# Fitting a helical minibinder to ribosomal protein uS8

A protein surface made of strands and loops poses a mixed chemical problem. Its exposed hydrocarbon can be covered profitably, but each polar group buried along the way loses its water and needs a new partner. Here the surface belongs to bacterial small ribosomal subunit protein uS8.

Target sequence: MVMTDPIADFLTRVRNANTVYHDKVEAPASNVKKAIAEILKQEGYIKDYESVEDGKQGIIRLYLKYGANKQRVITGLKRISKPGLRVYAKKDQIPRVLGGLGIAIVSTSKGIMTDKQARQSGLGGEVICYVW

Starting binder, 93 residues: DLIEELEEAAEYLDSYYAFQIAIAVAVYESVRENKVSEKFLRRFYKAVKDFRDFTERKAKEEKDEEYAKNLRRLVRLLDRMLEKVEELIKEAQ

Here is the predicted structure of the unmutated complex.
């Protein structure tokens, strides 16, 4: 059910907007969505993001990034796990199958971070999504 | 069908492998359906090869013989994917 997984809803909105080359995409704000957007910005997948006040929970707006000749910077995004499904992000247990091609966003006891950051910190956690 | 076999193999492996297989299949389907650069295909090939080699090492370390067999099946399926990606690379040249 889409309404019971707000992260899946967020990622679907981003994927749909990216597929049709929209300049921006909006979703209801949350701390997890902001953390994901920050990682996407830091890793170069989006231009920027901002919080927009609407008198309620707020809106998060992402500014999508495209290369020359309408090449998509985000090739794809996939919702990986739901709360309670854990994947250890220990340094030597994460294969680089798509790690060198993309990034995994992991929820750890020390916050939401990339698979590389989790590996460097020796942390395990839940794999939220994969972006490539 | 390679994709069906990979999805079946994922059912017998832990969630970590299921995740990696799901991503590999998704990217593979994308590059089969859309023209992508030779550079992207070679990066994808490298990523799948690294996963294949990691899986092979884990299969050799695995003490549970049944799980080791499941890992070795995955290795064979990934080798087949690498062959298909190599064909796509040749077509992109």
């Amino acid at each position: 059910m889409v309404m019971t997984d707000p992260i899946a809803d967020f990622l679907t909105r981003v994927r749909n907007a990216n597929t049709v080359y929209h300049d921006k995409v909006e979703a209801p704000a949350s701390n997890v969505k902001k953390a994901i957007a920050e990682i996407l910005k830091q890793e170069g997948y989006i231009k920027d993001y901002e919080s927009v006040e609407d008198g309620k929970q707020g809106i998060i707006r992402l500014y999508l990034k495209y290369g020359a000749n309408k090449q998509r910077v985000i090739t794809g995004l996939k919702r990986i796990s739901k709360p309670g499904l854990r994947v250890y992000a220990k340094k030597d247990q994460i294969p680089r199958v798509l790690g060198g091609l993309g990034i995994a966003i992991v929820s750890t006891s020390k916050g939401i971070m990339t698979d590389k950051q989790a590996r460097q910190s020796g942390l395990g956690g839940e794999v939220i999504c994969y972006v490539w | 069908d390679l994709i069906e076999e990979l999805e079946e193999a994922a059912e017998y492996l832990d969630s970590y492998y299921a995740f990696q297989i799901a991503i590999a299949v998704a990217v593979y389907e994308s590059v089969r359906e859309n023209k992508v650069s030779e550079k992207f295909l070679r990066r994808f090939y490298k990523a799948v090869k690294d996963f294949r080699d990691f899986t092979e090492r884990k299969a050799k370390e695995e003490k549970d013989e049944e799980y080791a067999k499941n890992l070795r099946r995955l290795v064979r399926l990934l080798d087949r994917m690498l062959e298909k990606v190599e064909e796509l690379i040749k077509e992109a040249q």

Every structure and effect on binding below is a computed estimate, not a measurement. Each trial edits the baseline, the best design so far. Target residues are always labelled as such; all others are the binder's.

## 1. Y16->K

Y16, on helix 2, rests against target Q93 and P95. With lysine there, predicted affinity stays about level, and the baseline stands. K16 finds no lasting partner, which suggests that the ring's contacts contribute little at this stage.

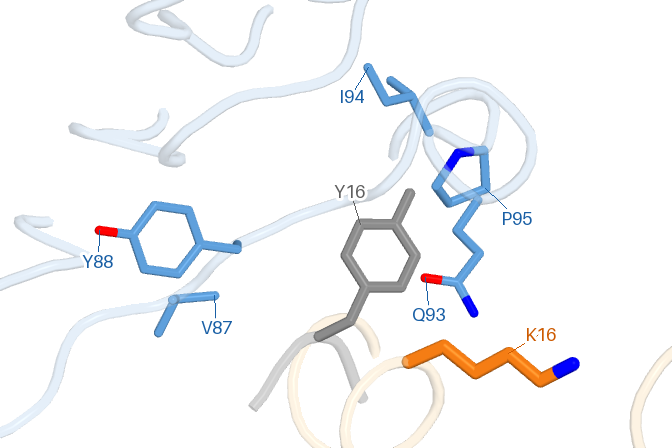
Y16->K, with the old side chain gray, the new one orange, and target residues, including Q93 and P95, blue. Dashes in these pictures mark polar contacts in a single prediction; the text follows the consensus of the predictions, so the two can differ.

## 2. I23->E and F54->S

I23, on helix 2, meets target I80, L98 and Y130; F54, on helix 3, has no regular target contact. Following these edits, the modelled complex is less stable. No reliable pose emerges. Burying a charge or weakening the binder's own fold could each be responsible.

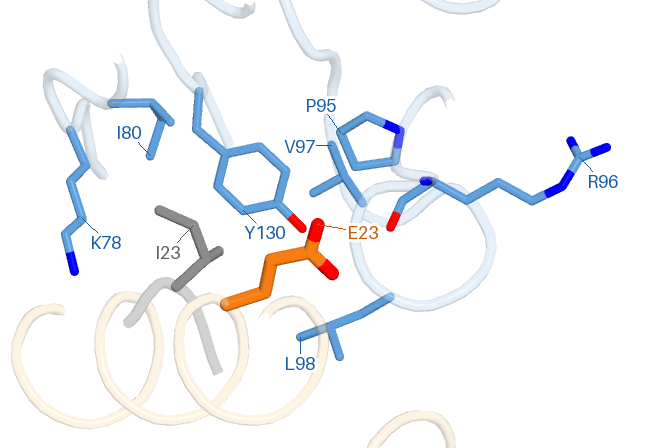
I23->E near target I80, L98 and Y130.

## 3. V27->F

V27, on helix 2, lies against target L101 and W132. Computed against the baseline, phenylalanine is negative for binding. The binder cannot be placed with confidence, perhaps because the ring needs more room than valine leaves.

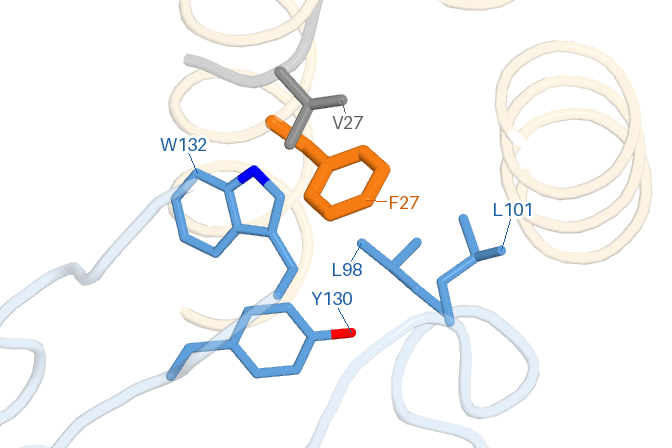
V27->F beside target L101 and W132.

## 4. S15->Y

S15, at the start of helix 2, has no consistent target partner. As I read the prediction, tyrosine is a non-event for binding, and it is not kept. Y15 reaches target G84 and Y88 while Y16 loses target Q93, so gain and loss may cancel.

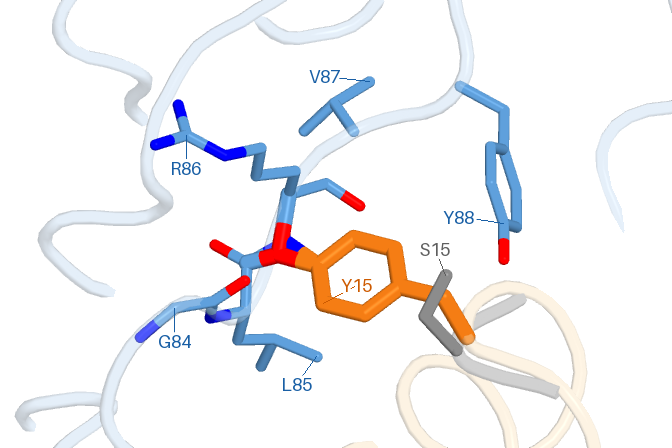
S15->Y near target G84 and Y88, with the old binder laid onto the new pose.

## 5. F19->V and I23->A

On helix 2, F19 covers target I80 and V127, and I23 meets target I80, L98 and Y130. Following both edits, predicted binding is enhanced, and this design becomes the baseline.

V19 now touches target V97, and A23 retains target L98 and Y130. Y16 loses target Q93, and R43 its hydrogen bond to the backbone of target G100. Smaller side chains plausibly let the helix settle better, although this trial cannot apportion the credit.

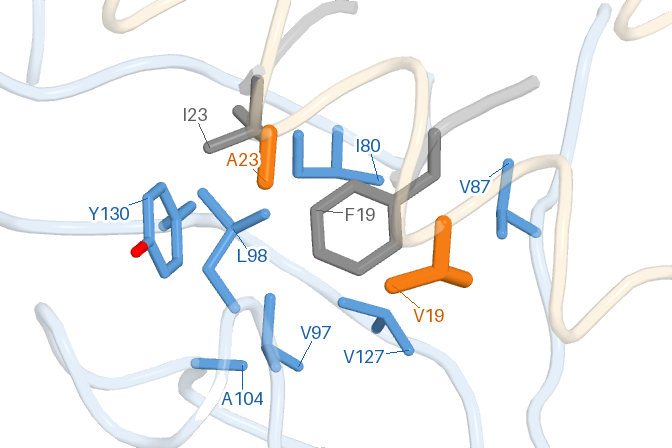
F19->V and I23->A among target I80, V97, L98 and Y130.

## 6. S30->Q and F40->N

S30, on helix 2, touches target W132; F40, on helix 3, covers target T75, L101 and W132. The variant is expected to bind more weakly than the baseline. Q30 only grazes target Q71, R72 and T75, N40 disengages, and A26 loses target W132. Removing the aromatic cover is a likely cost, but glutamine may also contribute.

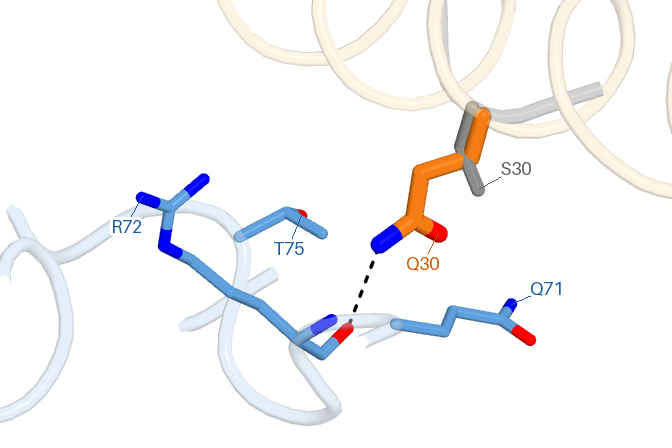
S30->Q near target Q71, R72 and T75, with the old binder laid onto the new pose.

## 7. S30->V

Valine replaces the serine that touches target W132. Predicted affinity is diminished relative to the baseline. V30 touches the same tryptophan, so the contacts do not explain the loss.

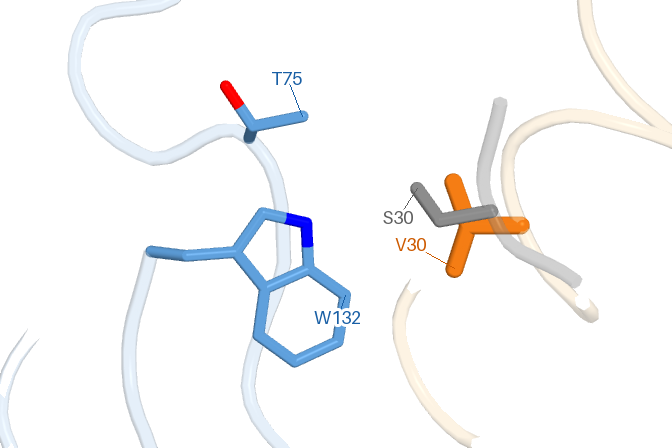
S30->V beside target T75 and W132.

## 8. V27->E

In this baseline, V27 sits among target L101, Y130 and W132. Following the edit, the modelled complex is far less stable. E27 keeps those neighbours, adds target L98 and hydrogen-bonds to target Y130. The added contacts probably cannot repay the cost of stripping water from a carboxylate.

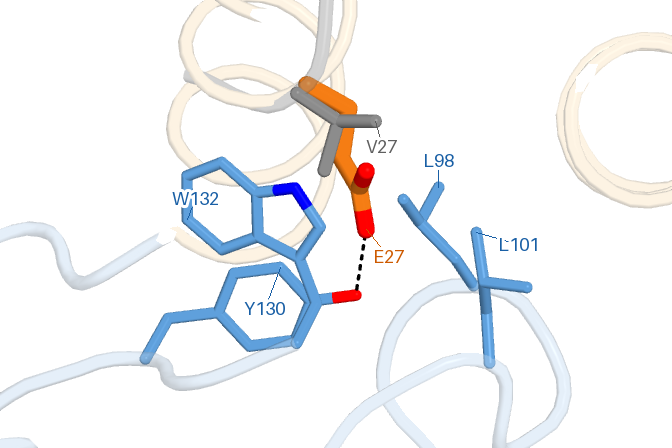
V27->E among target L98, L101, Y130 and W132.

## 9. Y16->F

Y16 leans on target P95, and this edit removes only its hydroxyl. The computed outcome is flat for binding, so tyrosine stays. F16 keeps the proline contact, suggesting that the hydroxyl is dispensable here.

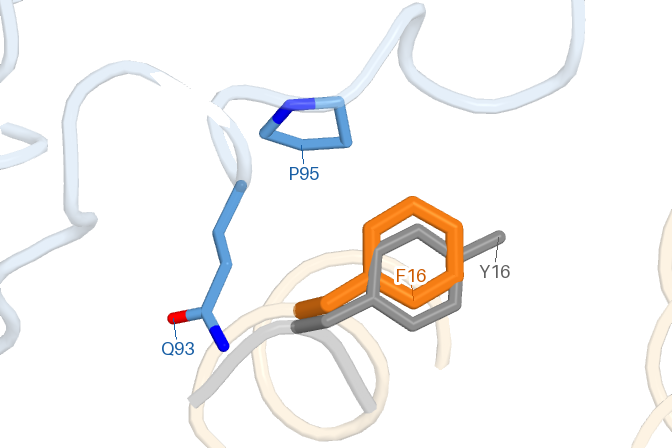
Y16->F beside target Q93 and P95.

## 10. V27->R

A long, positive side chain replaces the valine facing target L101, Y130 and W132. I read the prediction as a large loss for binding. No dependable pose is found. Since either charge fares badly, this patch seems to prefer compact hydrocarbon.

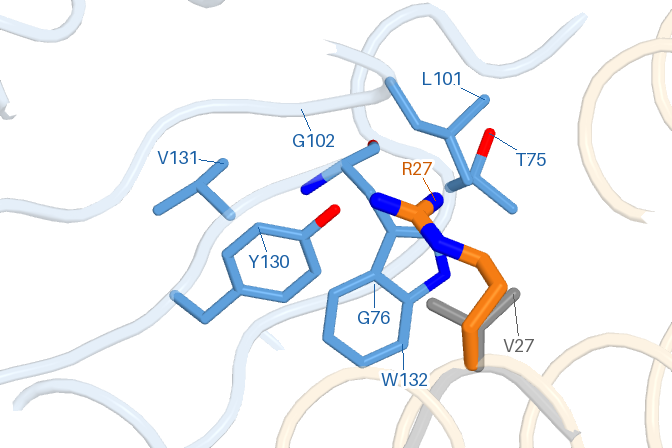
V27->R near target L101, Y130 and W132, with the variant laid onto the earlier design's pose.

## 11. V27->W and S30->M

Both old residues touch target W132, and V27 also meets target L101 and Y130. The variant is predicted to bind more weakly than the baseline.

The binder shifts: W27 retains only target W132, and M30 meets target Q71. V19 trades target V97 for target K78, Y130 and W132, while A23 loses target Y130 and A26 loses target K78. Bulk at 27 may displace the helix, consistent with trial 3, though methionine's share is unknown.

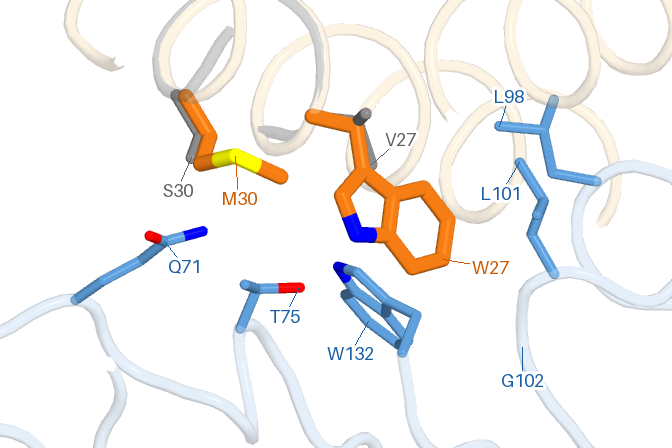
V27->W and S30->M near target Q71 and W132, with the old binder laid onto the new pose.

## 12. A23->L

A23 lies against target L98 and Y130. With leucine, predicted affinity falls below the baseline's. L23 adds target I80 and V97, and Q20 gains target P95, but V19 loses target V97. The longer side chain may prop the helix out of its preferred seat.

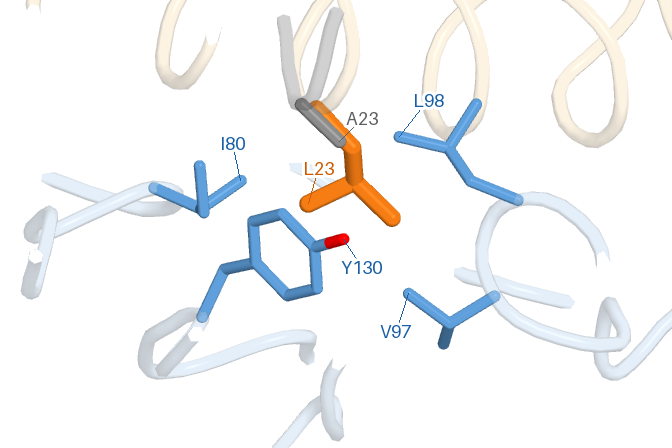
A23->L among target I80, V97, L98 and Y130.

## 13. S30->D

A short acidic side chain replaces the serine next to target W132. Following the edit, the modelled complex is far more stable, and this becomes the baseline.

D30 still touches target W132; the contacts change at the helix's other end. D14 meets target Q93, S15 hydrogen-bonds to the backbone of target K90, and the S15 backbone bonds to target Q93. V19 loses target V97. Aspartate may subtly reseat the helix, but its own contact does not reveal how.

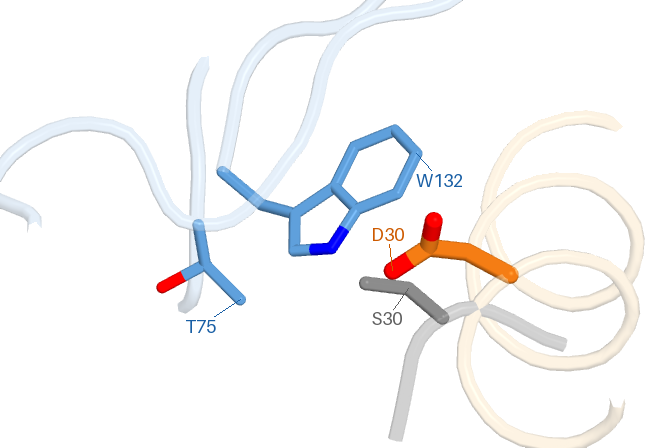
S30->D beside target T75 and W132.

## 14. Y16->F and A47->M

Y16 now rests on target Q93 and P95, with a backbone-to-backbone hydrogen bond to that glutamine. A47, on helix 3, touches target L98. Computed against the baseline, the pair is strongly negative for binding.

F16 keeps the packing but not the bond, M47 reaches target L98 and G99, and S15 loses its backbone bond to target Q93. Trial 9 makes methionine's bulk the likelier cause, although phenylalanine was tolerated there in a different baseline.

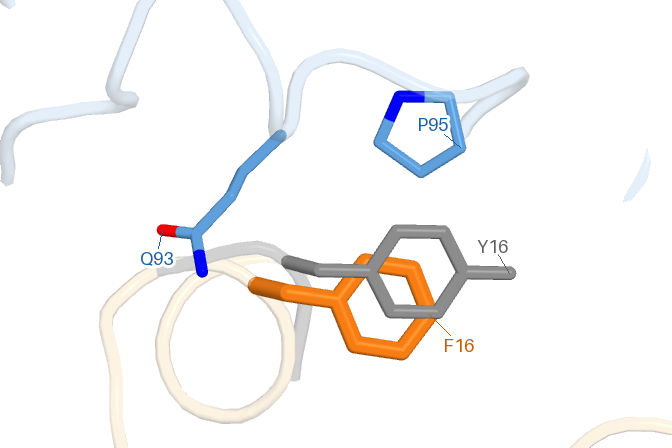
Y16->F near target Q93 and P95.

## 15. A23->F

An aromatic ring is added to the alanine facing target L98 and Y130. As I see the prediction, this is a large loss for binding. F23 adds target V97, A104 and V127, and D14 hydrogen-bonds to target Q93. However, Y16 loses its backbone bond to that glutamine, and Q20 leaves target V97. The ring probably acts as a wedge.

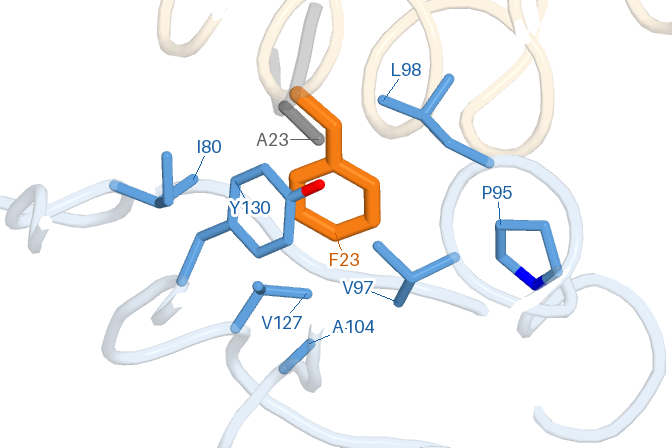
A23->F among target V97, L98, A104, V127 and Y130.

## 16. A23->I and V36->Q

A23 touches target L98 and Y130, while V36, in a loop, just brushes target T75. Following these edits, predicted binding is reduced.

Q36 remains marginal, and I23 adds target I80 and V97. V19 gains target A89 and V127, and A22 trades target I80 for target V87. Again Y16 loses its backbone bond and Q20 leaves target V97, pointing to crowding at 23 without excluding an effect at 36.

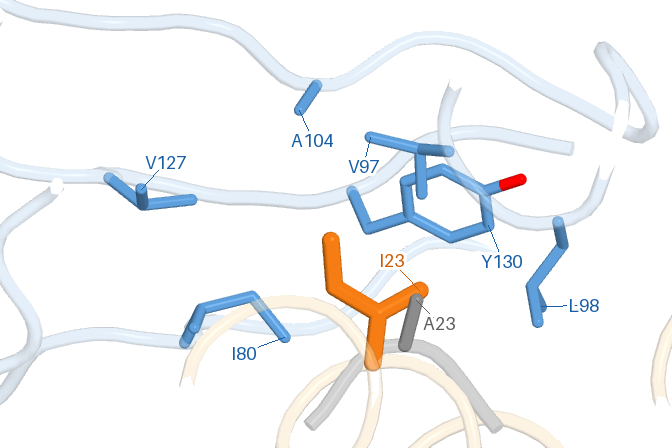
A23->I among target I80, V97, L98 and Y130.

## 17. S15->T

S15 now touches target A89 and hydrogen-bonds to target Q93 and the backbone of target K90. The threonine variant is expected to bind far more weakly than the baseline.

T15 keeps only target A89. D14 and Y16 both lose target Q93, although V19 regains target V97. The extra methyl apparently disrupts the hydrogen-bond geometry. This network was absent in trial 4, which may explain why tyrosine was tolerated there.

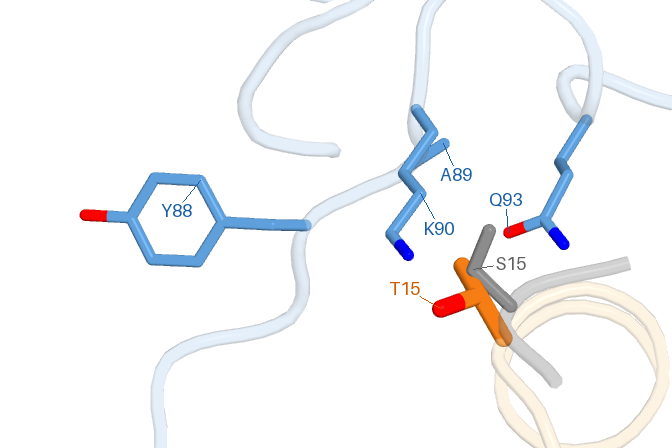
S15->T beside target A89, K90 and Q93.

## 18. V36->Y

The loop residue V36 only skims target T75. With tyrosine, predicted affinity improves over the baseline, and the edit is kept.

Y36 lies against target T75 and hydrogen-bonds to its backbone and to target W132. V19 gains target A89 and V127, V27 gains target L101, and A22 loses target I80. The rigid ring seems to span a gap and deliver its hydroxyl to polar partners.

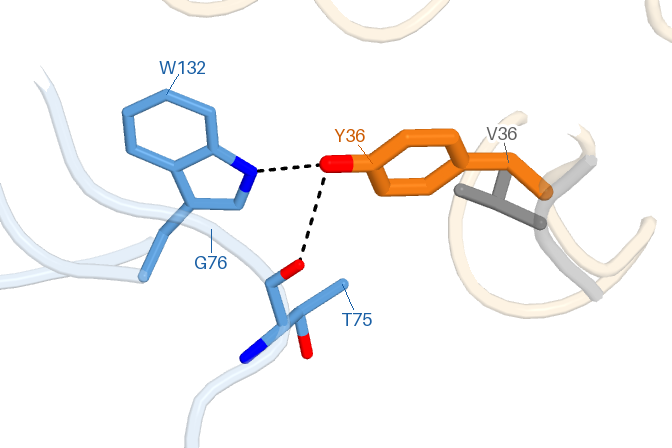
V36->Y beside target T75, G76 and W132.

## What this target wants

The best design carries F19->V, I23->A, S30->D and V36->Y. It is predicted to bind far better than the start, with a confidently modelled interface.

Final sequence: DLIEELEEAAEYLDSYYAVQIAAAVAVYEDVRENKYSEKFLRRFYKAVKDFRDFTERKAKEEKDEEYAKNLRRLVRLLDRMLEKVEELIKEAQ

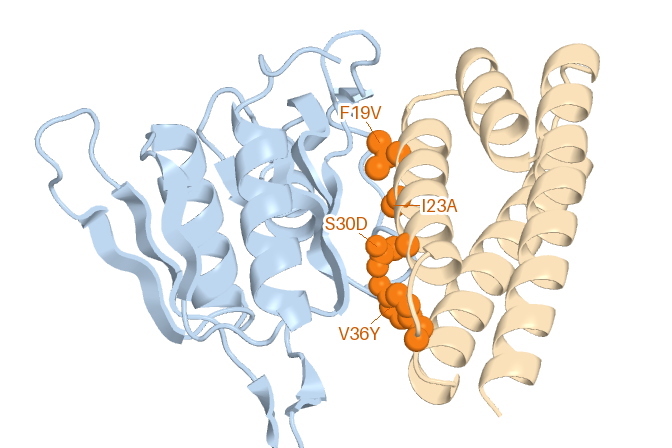
The final complex, with the target pale blue, the binder pale orange, and side chains that differ from the start as orange spheres.

Along helix 2, the predictions favor small nonpolar side chains: valine at 19 together with alanine at 23, and valine at 27 against target L101, Y130 and W132. Helix 3 extends this cover, with F40, R43 and F44 on target L101 and A47 on target L98.

Around that centre, they favor particular polar groups: serine at 15 for target K90 and Q93, aspartate at 30 beside target W132, and tyrosine at 36 reaching target T75 and W132. E29 forms a salt bridge with target K78, and Q20 bonds to the backbone of target L98, though neither is tested by an edit.

The predictions argue against charge at 27, extra bulk at 23 or 27, valine at 30 and threonine at 15. Enlarging A47 or making F40 polar is also suspect, on evidence from paired edits only. Here, how the whole helix sits appears to matter more than how many neighbours any side chain can touch.